Tuning a minibinder against a pyridoxamine 5'-phosphate oxidase family protein

The target is a pyridoxamine 5'-phosphate oxidase family protein from Pseudomonadota.

Target sequence: MAKLTSQALEAWNNHDERMVLTTTSQDNAPNSIWVICAKLINDDQFVIANNAFSKTLQNINLGSRGSLLYIAPERESYQVKGTLEYHTDGPIYDDMKIWLDPKFPGKGALVLNIEEVYYGAEQVV

Starting binder: HESEAEREIYELFDMVMNVLRQMSGGSPEEIQEALRELMITGELSAEQQQMLRELIQRIGSGELATSEQAQAALRELAERYLRELQQ

The predicted pose of the binder on its target:
Amino acid sequence: MAKLTSQALEAWNNHDERMVLTTTSQDNAPNSIWVICAKLINDDQFVIANNAFSKTLQNINLGSRGSLLYIAPERESYQVKGTLEYHTDGPIYDDMKIWLDPKFPGKGALVLNIEEVYYGAEQVV
Amino acid sequence: HESEAEREIYELFDMVMNVLRQMSGGSPEEIQEALRELMITGELSAEQQQMLRELIQRIGSGELATSEQAQAALRELAERYLRELQQ
Repeated sequence: MAKLTSQALEAWNNHDERMVLTTTSQDNAPNSIWVICAKLINDDQFVIANNAFSKTLQNINLGSRGSLLYIAPERESYQVKGTLEYHTDGPIYDDMKIWLDPKFPGKGALVLNIEEVYYGAEQVV
Repeated sequence: HESEAEREIYELFDMVMNVLRQMSGGSPEEIQEALRELMITGELSAEQQQMLRELIQRIGSGELATSEQAQAALRELAERYLRELQQ
């Protein structure tokens, strides 16, 4: 597992509310959705709440990798790519239900395990 | 058992009812914003989006001033959508 660089972490700590999560189908069709409920764990995993996934969940269940795109002040844009794990119970799920604003459904916890980090076109991890 | 369309109605009902119950005492503007975030961040079907937009519009018009009124309206909307599927 890779970790965010200091710059990517600083941008994460100041990111705009809405981020983009992208998954792919088995025939490589991308599906992008907006997400707002995510937390970074140990600088090497994002946990994203499933509030209303549909095609995204289908892609996850079929083994899709994932991409999370976030932006911070001064238009600093980062893309994080990695493997996905989905949990509907257990410690990761329980922790998500603690940090997630209770108004959100939080049907499951999607883990993105960081493998690659991009600053625009430049791969920095 | 239930059709995909019926399941979609029940799923939206449960999601929105949870938001509304957690926002007891919230202002109409706060409730609308939470529901709009669900619209934006969700992968909702066309029927689910239509049902949610109707609720948001009724809050914005002043018809529904409280979470409790929105909850009652949501029940009415879900019942109507279910009836229309059976016709």

All structures and binding outcomes here are computed predictions, not measurements.

1. What does E43D do to the starting binder, our first baseline? Glu43, in a binder loop, hydrogen-bonds with target Asn31, Thr56 and the backbone of Ala52 and Ser54 to Thr56, while resting against Ile33 and Phe53. Prediction: The modelled interface deteriorates, and the candidate finds no reliable placement. Aspartate keeps the charge but is one carbon shorter, so it probably cannot reach the same partners.

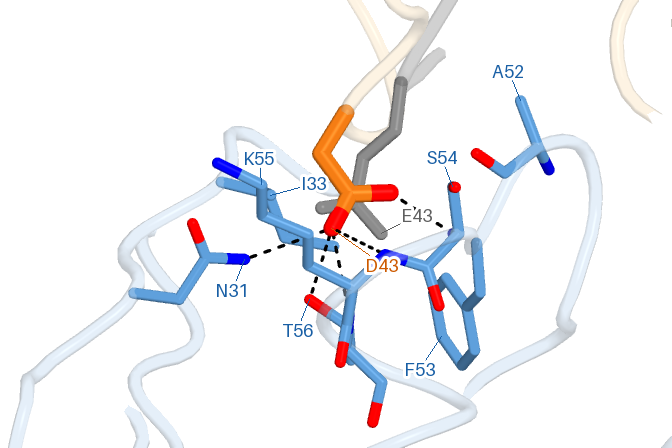
E43D beside target Asn31, Ile33 and Ala52 to Thr56, with the old side chain gray, the new one orange and target residues blue. These views use one predicted model apiece and draw its polar contacts as dashes; the text counts only contacts that most of the models share.

2. How does Q22M/I40A fare? Gln22, on the binder's first helix, lies against target Pro102 and Lys103; Ile40, on the second, meets target Arg18 and Trp34. Prediction: The modelled interface deteriorates, leaving the binding position uncertain. Alanine may cover too little of Trp34, though this pair cannot separate the substitutions.

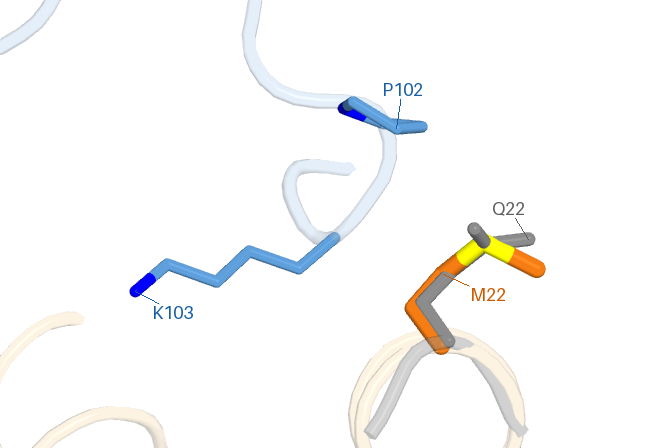
Q22M with target Pro102 and Lys103.

3. What about V19T/Q22L/G42E/E43N? Besides changing Gln22 and Glu43, this replaces Val19, which grazes target Lys103, and the loop's Gly42, which grazes target Ala52. Prediction: The modelled interface deteriorates sharply, with no dependable pose. Asparagine lacks glutamate's reach and charge, a plausible cause, but any of the four substitutions could contribute.

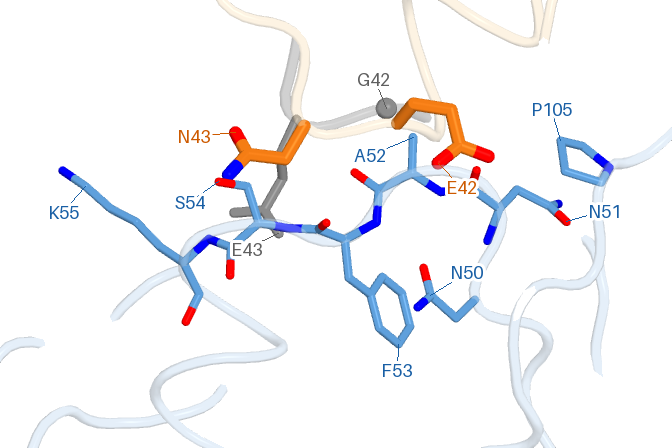
E43N and G42E laid onto the baseline's pose, near target Asn50 to Lys55 and Pro105.

4. How does N18H affect the first helix's contacts? Binder Asn18 hydrogen-bonds to the backbone of target Pro102 and Lys103. Prediction: The modelled interface improves, and this becomes the baseline. His18 bonds to the backbone of target Pro102 and Phe104 and leans on Pro105, while binder Met23 now meets target Lys103. The ring likely helps by combining hydrogen bonding with a flat face for packing.

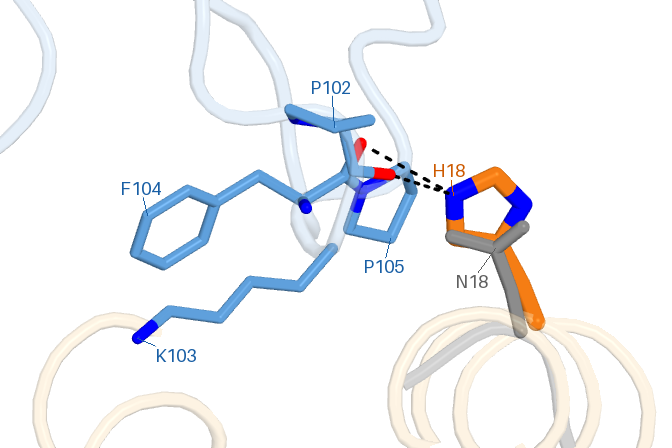
N18H with target Pro102 to Pro105.

5. What follows from E37K/I40L on the second helix? Glu37 forms a salt bridge with target Arg18 and touches Ile36, but also sits near the like-charged Glu17. Ile40 rests on target Arg18 and Trp34. Prediction: The modelled interface improves, and both substitutions are kept. Lys37 pairs with target Glu17 and touches Ile36 and Phe104, Leu40 retains isoleucine's partners, and binder Leu38 reaches target Pro105. Relieving the repulsion may matter, although neither substitution is tested alone.

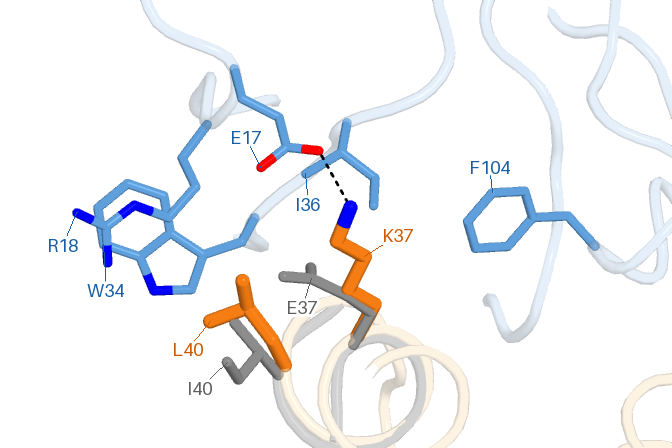
E37K/I40L with target Glu17, Arg18, Trp34, Ile36 and Phe104.

6. Where does M15H/G42D lead? Met15, on the first helix, now lies against target Ala52 and Lys107, while Gly42 only brushes Ala52. Prediction: The modelled interface deteriorates badly, and the binder has no convincing position. Histidine may be too polar or rigid here, or the loop may need glycine's flexibility.

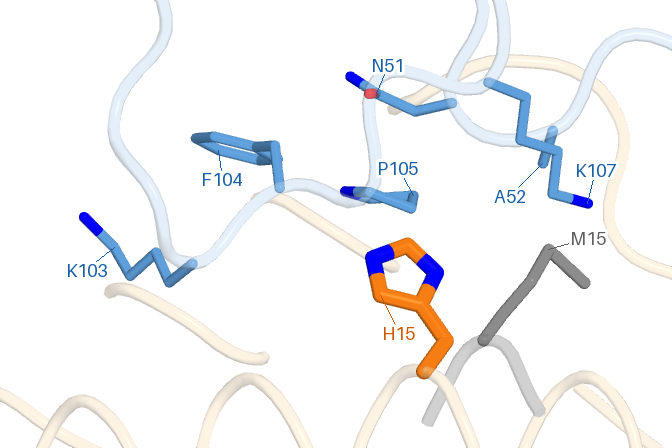
M15H with target Asn51, Ala52, Lys103 to Pro105 and Lys107.

7. What happens with M15I/L44F/E47P/Q69E? Met15 contacts target Ala52 and Lys107, and the loop's Leu44 skims Ala52. Glu47 and Gln69, on the third and fourth helices, have no lasting target contact. Prediction: The modelled interface improves, so all four enter the baseline. Phe44 settles against target Ala52, while Ile15 only grazes Asn51, Ala52, Pro105 and Lys107. Pro47 and Glu69 stay off the interface, and binder Leu38 loses target Pro105. Phenylalanine's broader nonpolar surface could explain the gain, but its share is unknown.

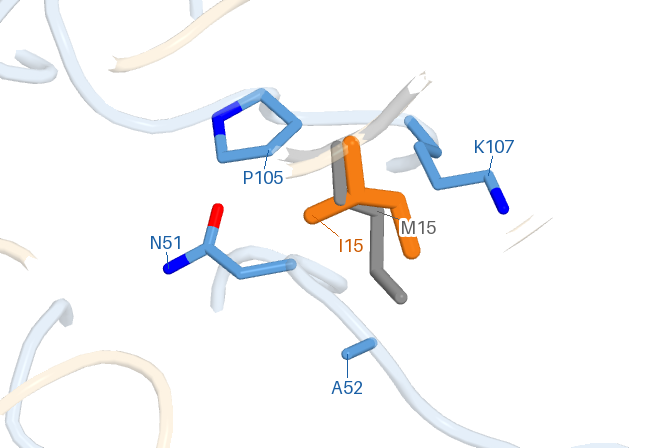
M15I with target Asn51, Ala52, Pro105 and Lys107.

8. What does Q22M do alone? Gln22 still sits against target Pro102 and Lys103. Prediction: The modelled interface is essentially unchanged, and the baseline stands. Met22 keeps both partners, and binder Ile15 closes on target Lys107. Glutamine's amide seems dispensable, which casts suspicion on I40A in candidate 2, though that baseline was different.

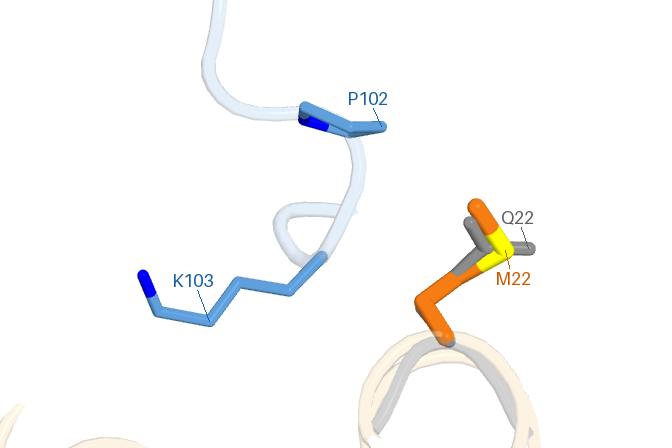
Q22M against target Pro102 and Lys103.

9. How does L38Y/L85V perform? Neither Leu38, on the second helix, nor Leu85, on the fourth, consistently touches the target in this baseline. Prediction: The modelled interface deteriorates markedly. Tyr38 reaches target Asn51, Ala52 and Pro105, Val85 makes no steady contact, and binder His18 loses Pro105. Tyrosine might be crowding the histidine aside.

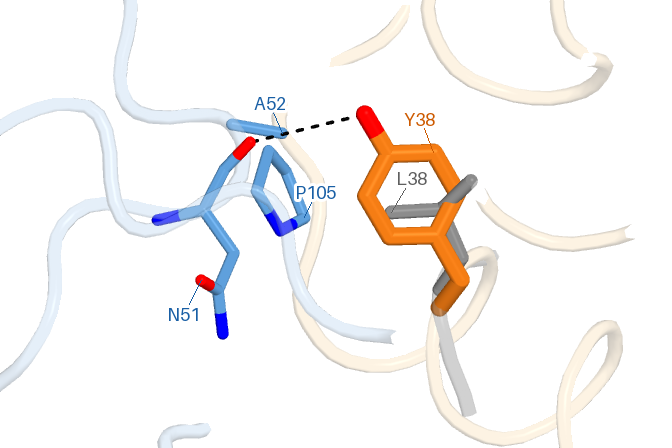
L38Y with target Asn51, Ala52 and Pro105.

10. And L38Y by itself? The same noncontacting leucine is replaced, with Leu85 retained. Prediction: Again the modelled interface deteriorates steeply, so L38Y is sufficient for the loss. Tyr38 meets the same target residues, and binder Ile15 gains target Lys107. His18 keeps Pro105 this time, which undercuts the crowding idea. The contacts do not explain the decline.

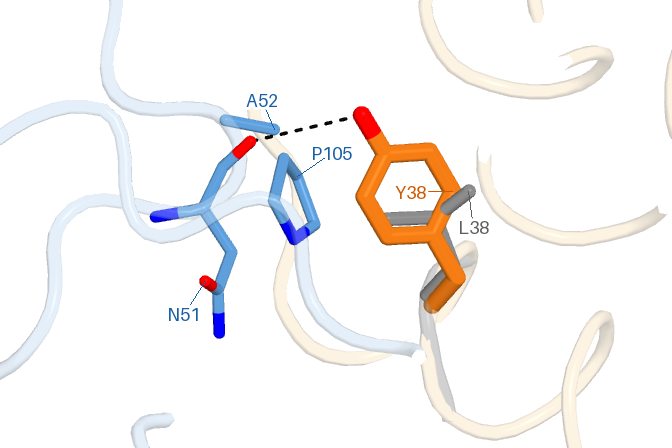
L38Y near target Asn51, Ala52 and Pro105.

11. What comes of Q22M/S24R? Gln22 touches target Pro102 and Lys103, whereas Ser24, in the loop after the first helix, has no regular partner. Prediction: The modelled interface holds about level, and neither substitution is kept. Met22 preserves the packing and Arg24 finds no stable contact, so the added charge apparently matters little.

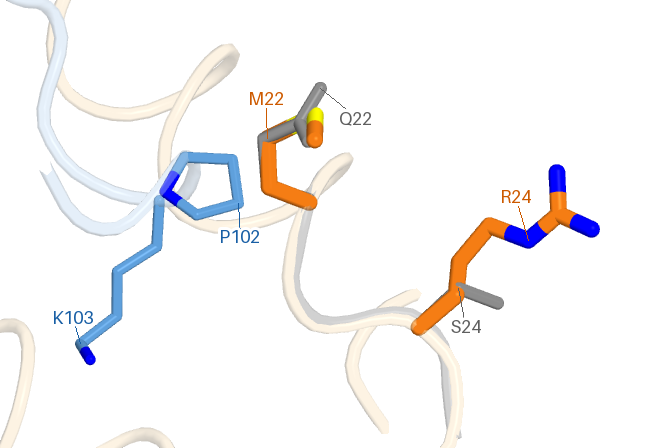
Q22M/S24R, viewed at target Pro102 and Lys103.

12. What is the effect of Q22V/L40W/G42I/E43W? On the target, Gln22 meets Pro102 and Lys103, Leu40 meets Arg18 and Trp34, Gly42 skims Ala52, and Glu43 bonds around Asn31 and Thr56. Prediction: The modelled interface deteriorates severely, and no trustworthy pose emerges. Tryptophan is bulky and cannot accept hydrogen bonds as glutamate's side chain does, making E43W one suspect among the four.

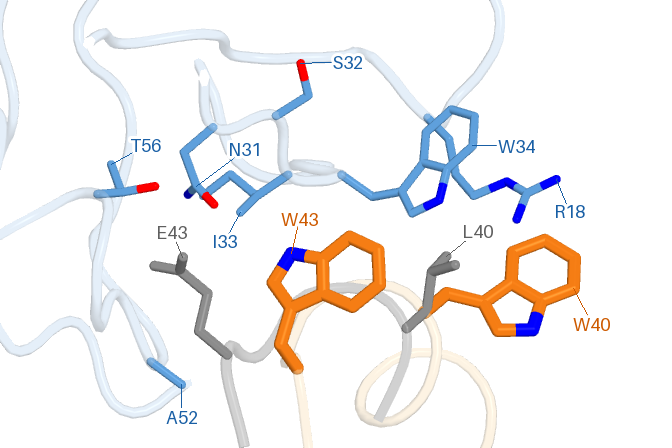
E43W and L40W with target Arg18, Asn31 to Trp34, Ala52 and Thr56.

13. How about Q22T/M23D/G42F/F44V? Gln22 and Met23 share target Lys103, with Gln22 also on Pro102. Gly42 grazes target Ala52, and Phe44 rests on it. Prediction: The modelled interface deteriorates greatly. Thr22 and Asp23 keep their partners, and binder Ile15 gains target Lys107. Phe42 takes up Ala52, but Val44 loses it, and binder Glu43 stops packing against target Lys55. A reshaped binder loop may be responsible, though no substitution is isolated.

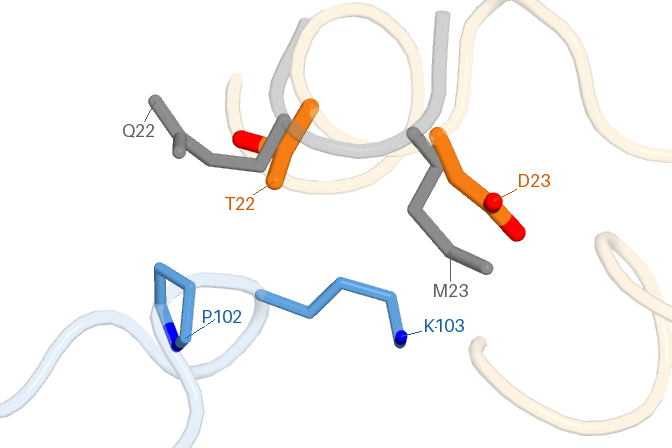
Q22T and M23D with target Pro102 and Lys103.

14. Does E8R make a difference? Glu8, early in the first helix, has no persistent target contact. Prediction: The modelled interface stays much the same, as does the baseline. Arg8 hydrogen-bonds to target Ser54, but a bond at the rim probably adds little when water can satisfy both partners.

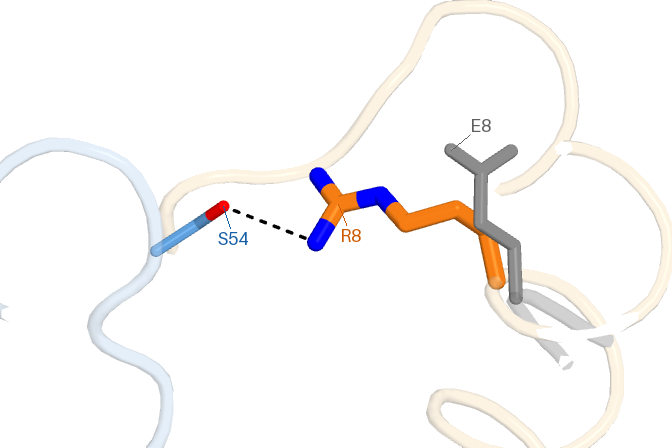
E8R with target Ser54.

15. What results from I15V/H18N? Ile15 lightly touches target Asn51, Ala52, Pro105 and Lys107; His18 bonds to the Pro102 backbone and leans on Pro105. Prediction: The modelled interface deteriorates. Val15 packs against target Pro105 and binder Val19 against Lys103, while Asn18 returns to the Pro102 and Lys103 backbone without packing on Pro105. Losing the ring fits candidate 4 in reverse, although I15V may contribute.

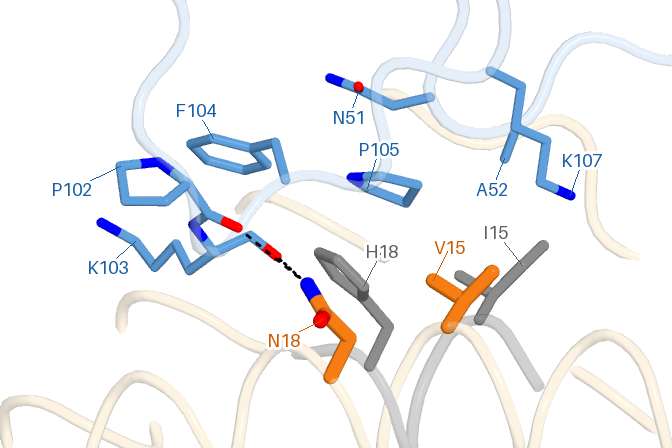
I15V/H18N with target Asn51, Ala52, Pro102 to Pro105 and Lys107.

16. How does H18Y/A34Q/K37N/L40Y compare? His18 engages target Pro102 and Pro105, and the second helix's Ala34 touches Lys103. Lys37 pairs with target Glu17 beside Ile36, while Leu40 covers Arg18 and Trp34. Prediction: The modelled interface is about equal, so the baseline remains. Tyr18 and Tyr40 preserve their predecessors' contacts. Gln34 adds a bond to the target's Lys103 backbone and packing on Phe104, while Asn37 keeps Ile36 but loses the salt bridge. Binder Val19 gains target Pro105, and binder Thr41 loses target Val35. Gains and losses may cancel.

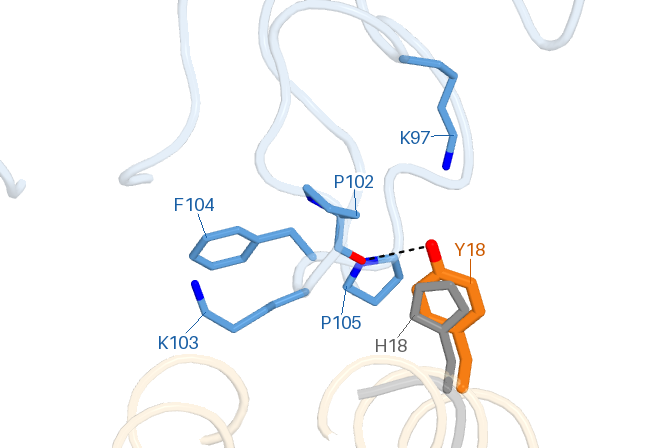
H18Y with target Lys97 and Pro102 to Pro105.

The best design is candidate 7, carrying M15I/N18H/E37K/I40L/L44F/E47P/Q69E. Its modelled interface is confidently placed and much improved over the start.

Final binder: HESEAEREIYELFDIVMHVLRQMSGGSPEEIQEALRKLMLTGEFSAPQQQMLRELIQRIGSGELATSEEAQAALRELAERYLRELQQ

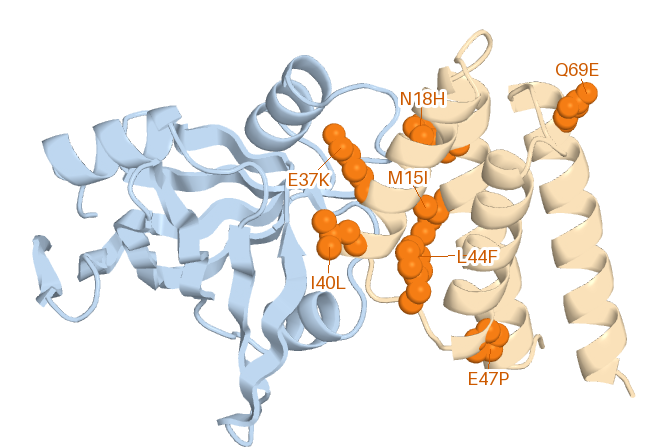
The final complex, with the target pale blue, the binder pale orange and side chains that differ from the start as orange spheres.

What does this target want? The predictions favor glutamate at binder position 43, reaching target Asn31, Thr56 and the neighbouring backbone; even aspartate falls short. They also favor keeping Gly42, although it is only ever replaced alongside other residues, and a large nonpolar side chain such as Phe44 against target Ala52.

On the first helix, they favor a hydrogen-bonding ring at 18, facing target Pro102 and Pro105: histidine, or possibly tyrosine. Position 22 accepts glutamine or methionine, joining Met23 and the second helix's Ala34 around target Lys103. Isoleucine at 15 appears suitable.

On the second helix, they favor a substantial hydrophobic residue such as Leu40 over target Arg18 and Trp34, with Thr41 alongside on Trp34 to Ile36. Lysine at 37 complements target Glu17, though that salt bridge may be replaceable.

The clearest things to avoid are shortening Glu43 and placing tyrosine at 38, which is predicted to weaken the interface despite making new contacts.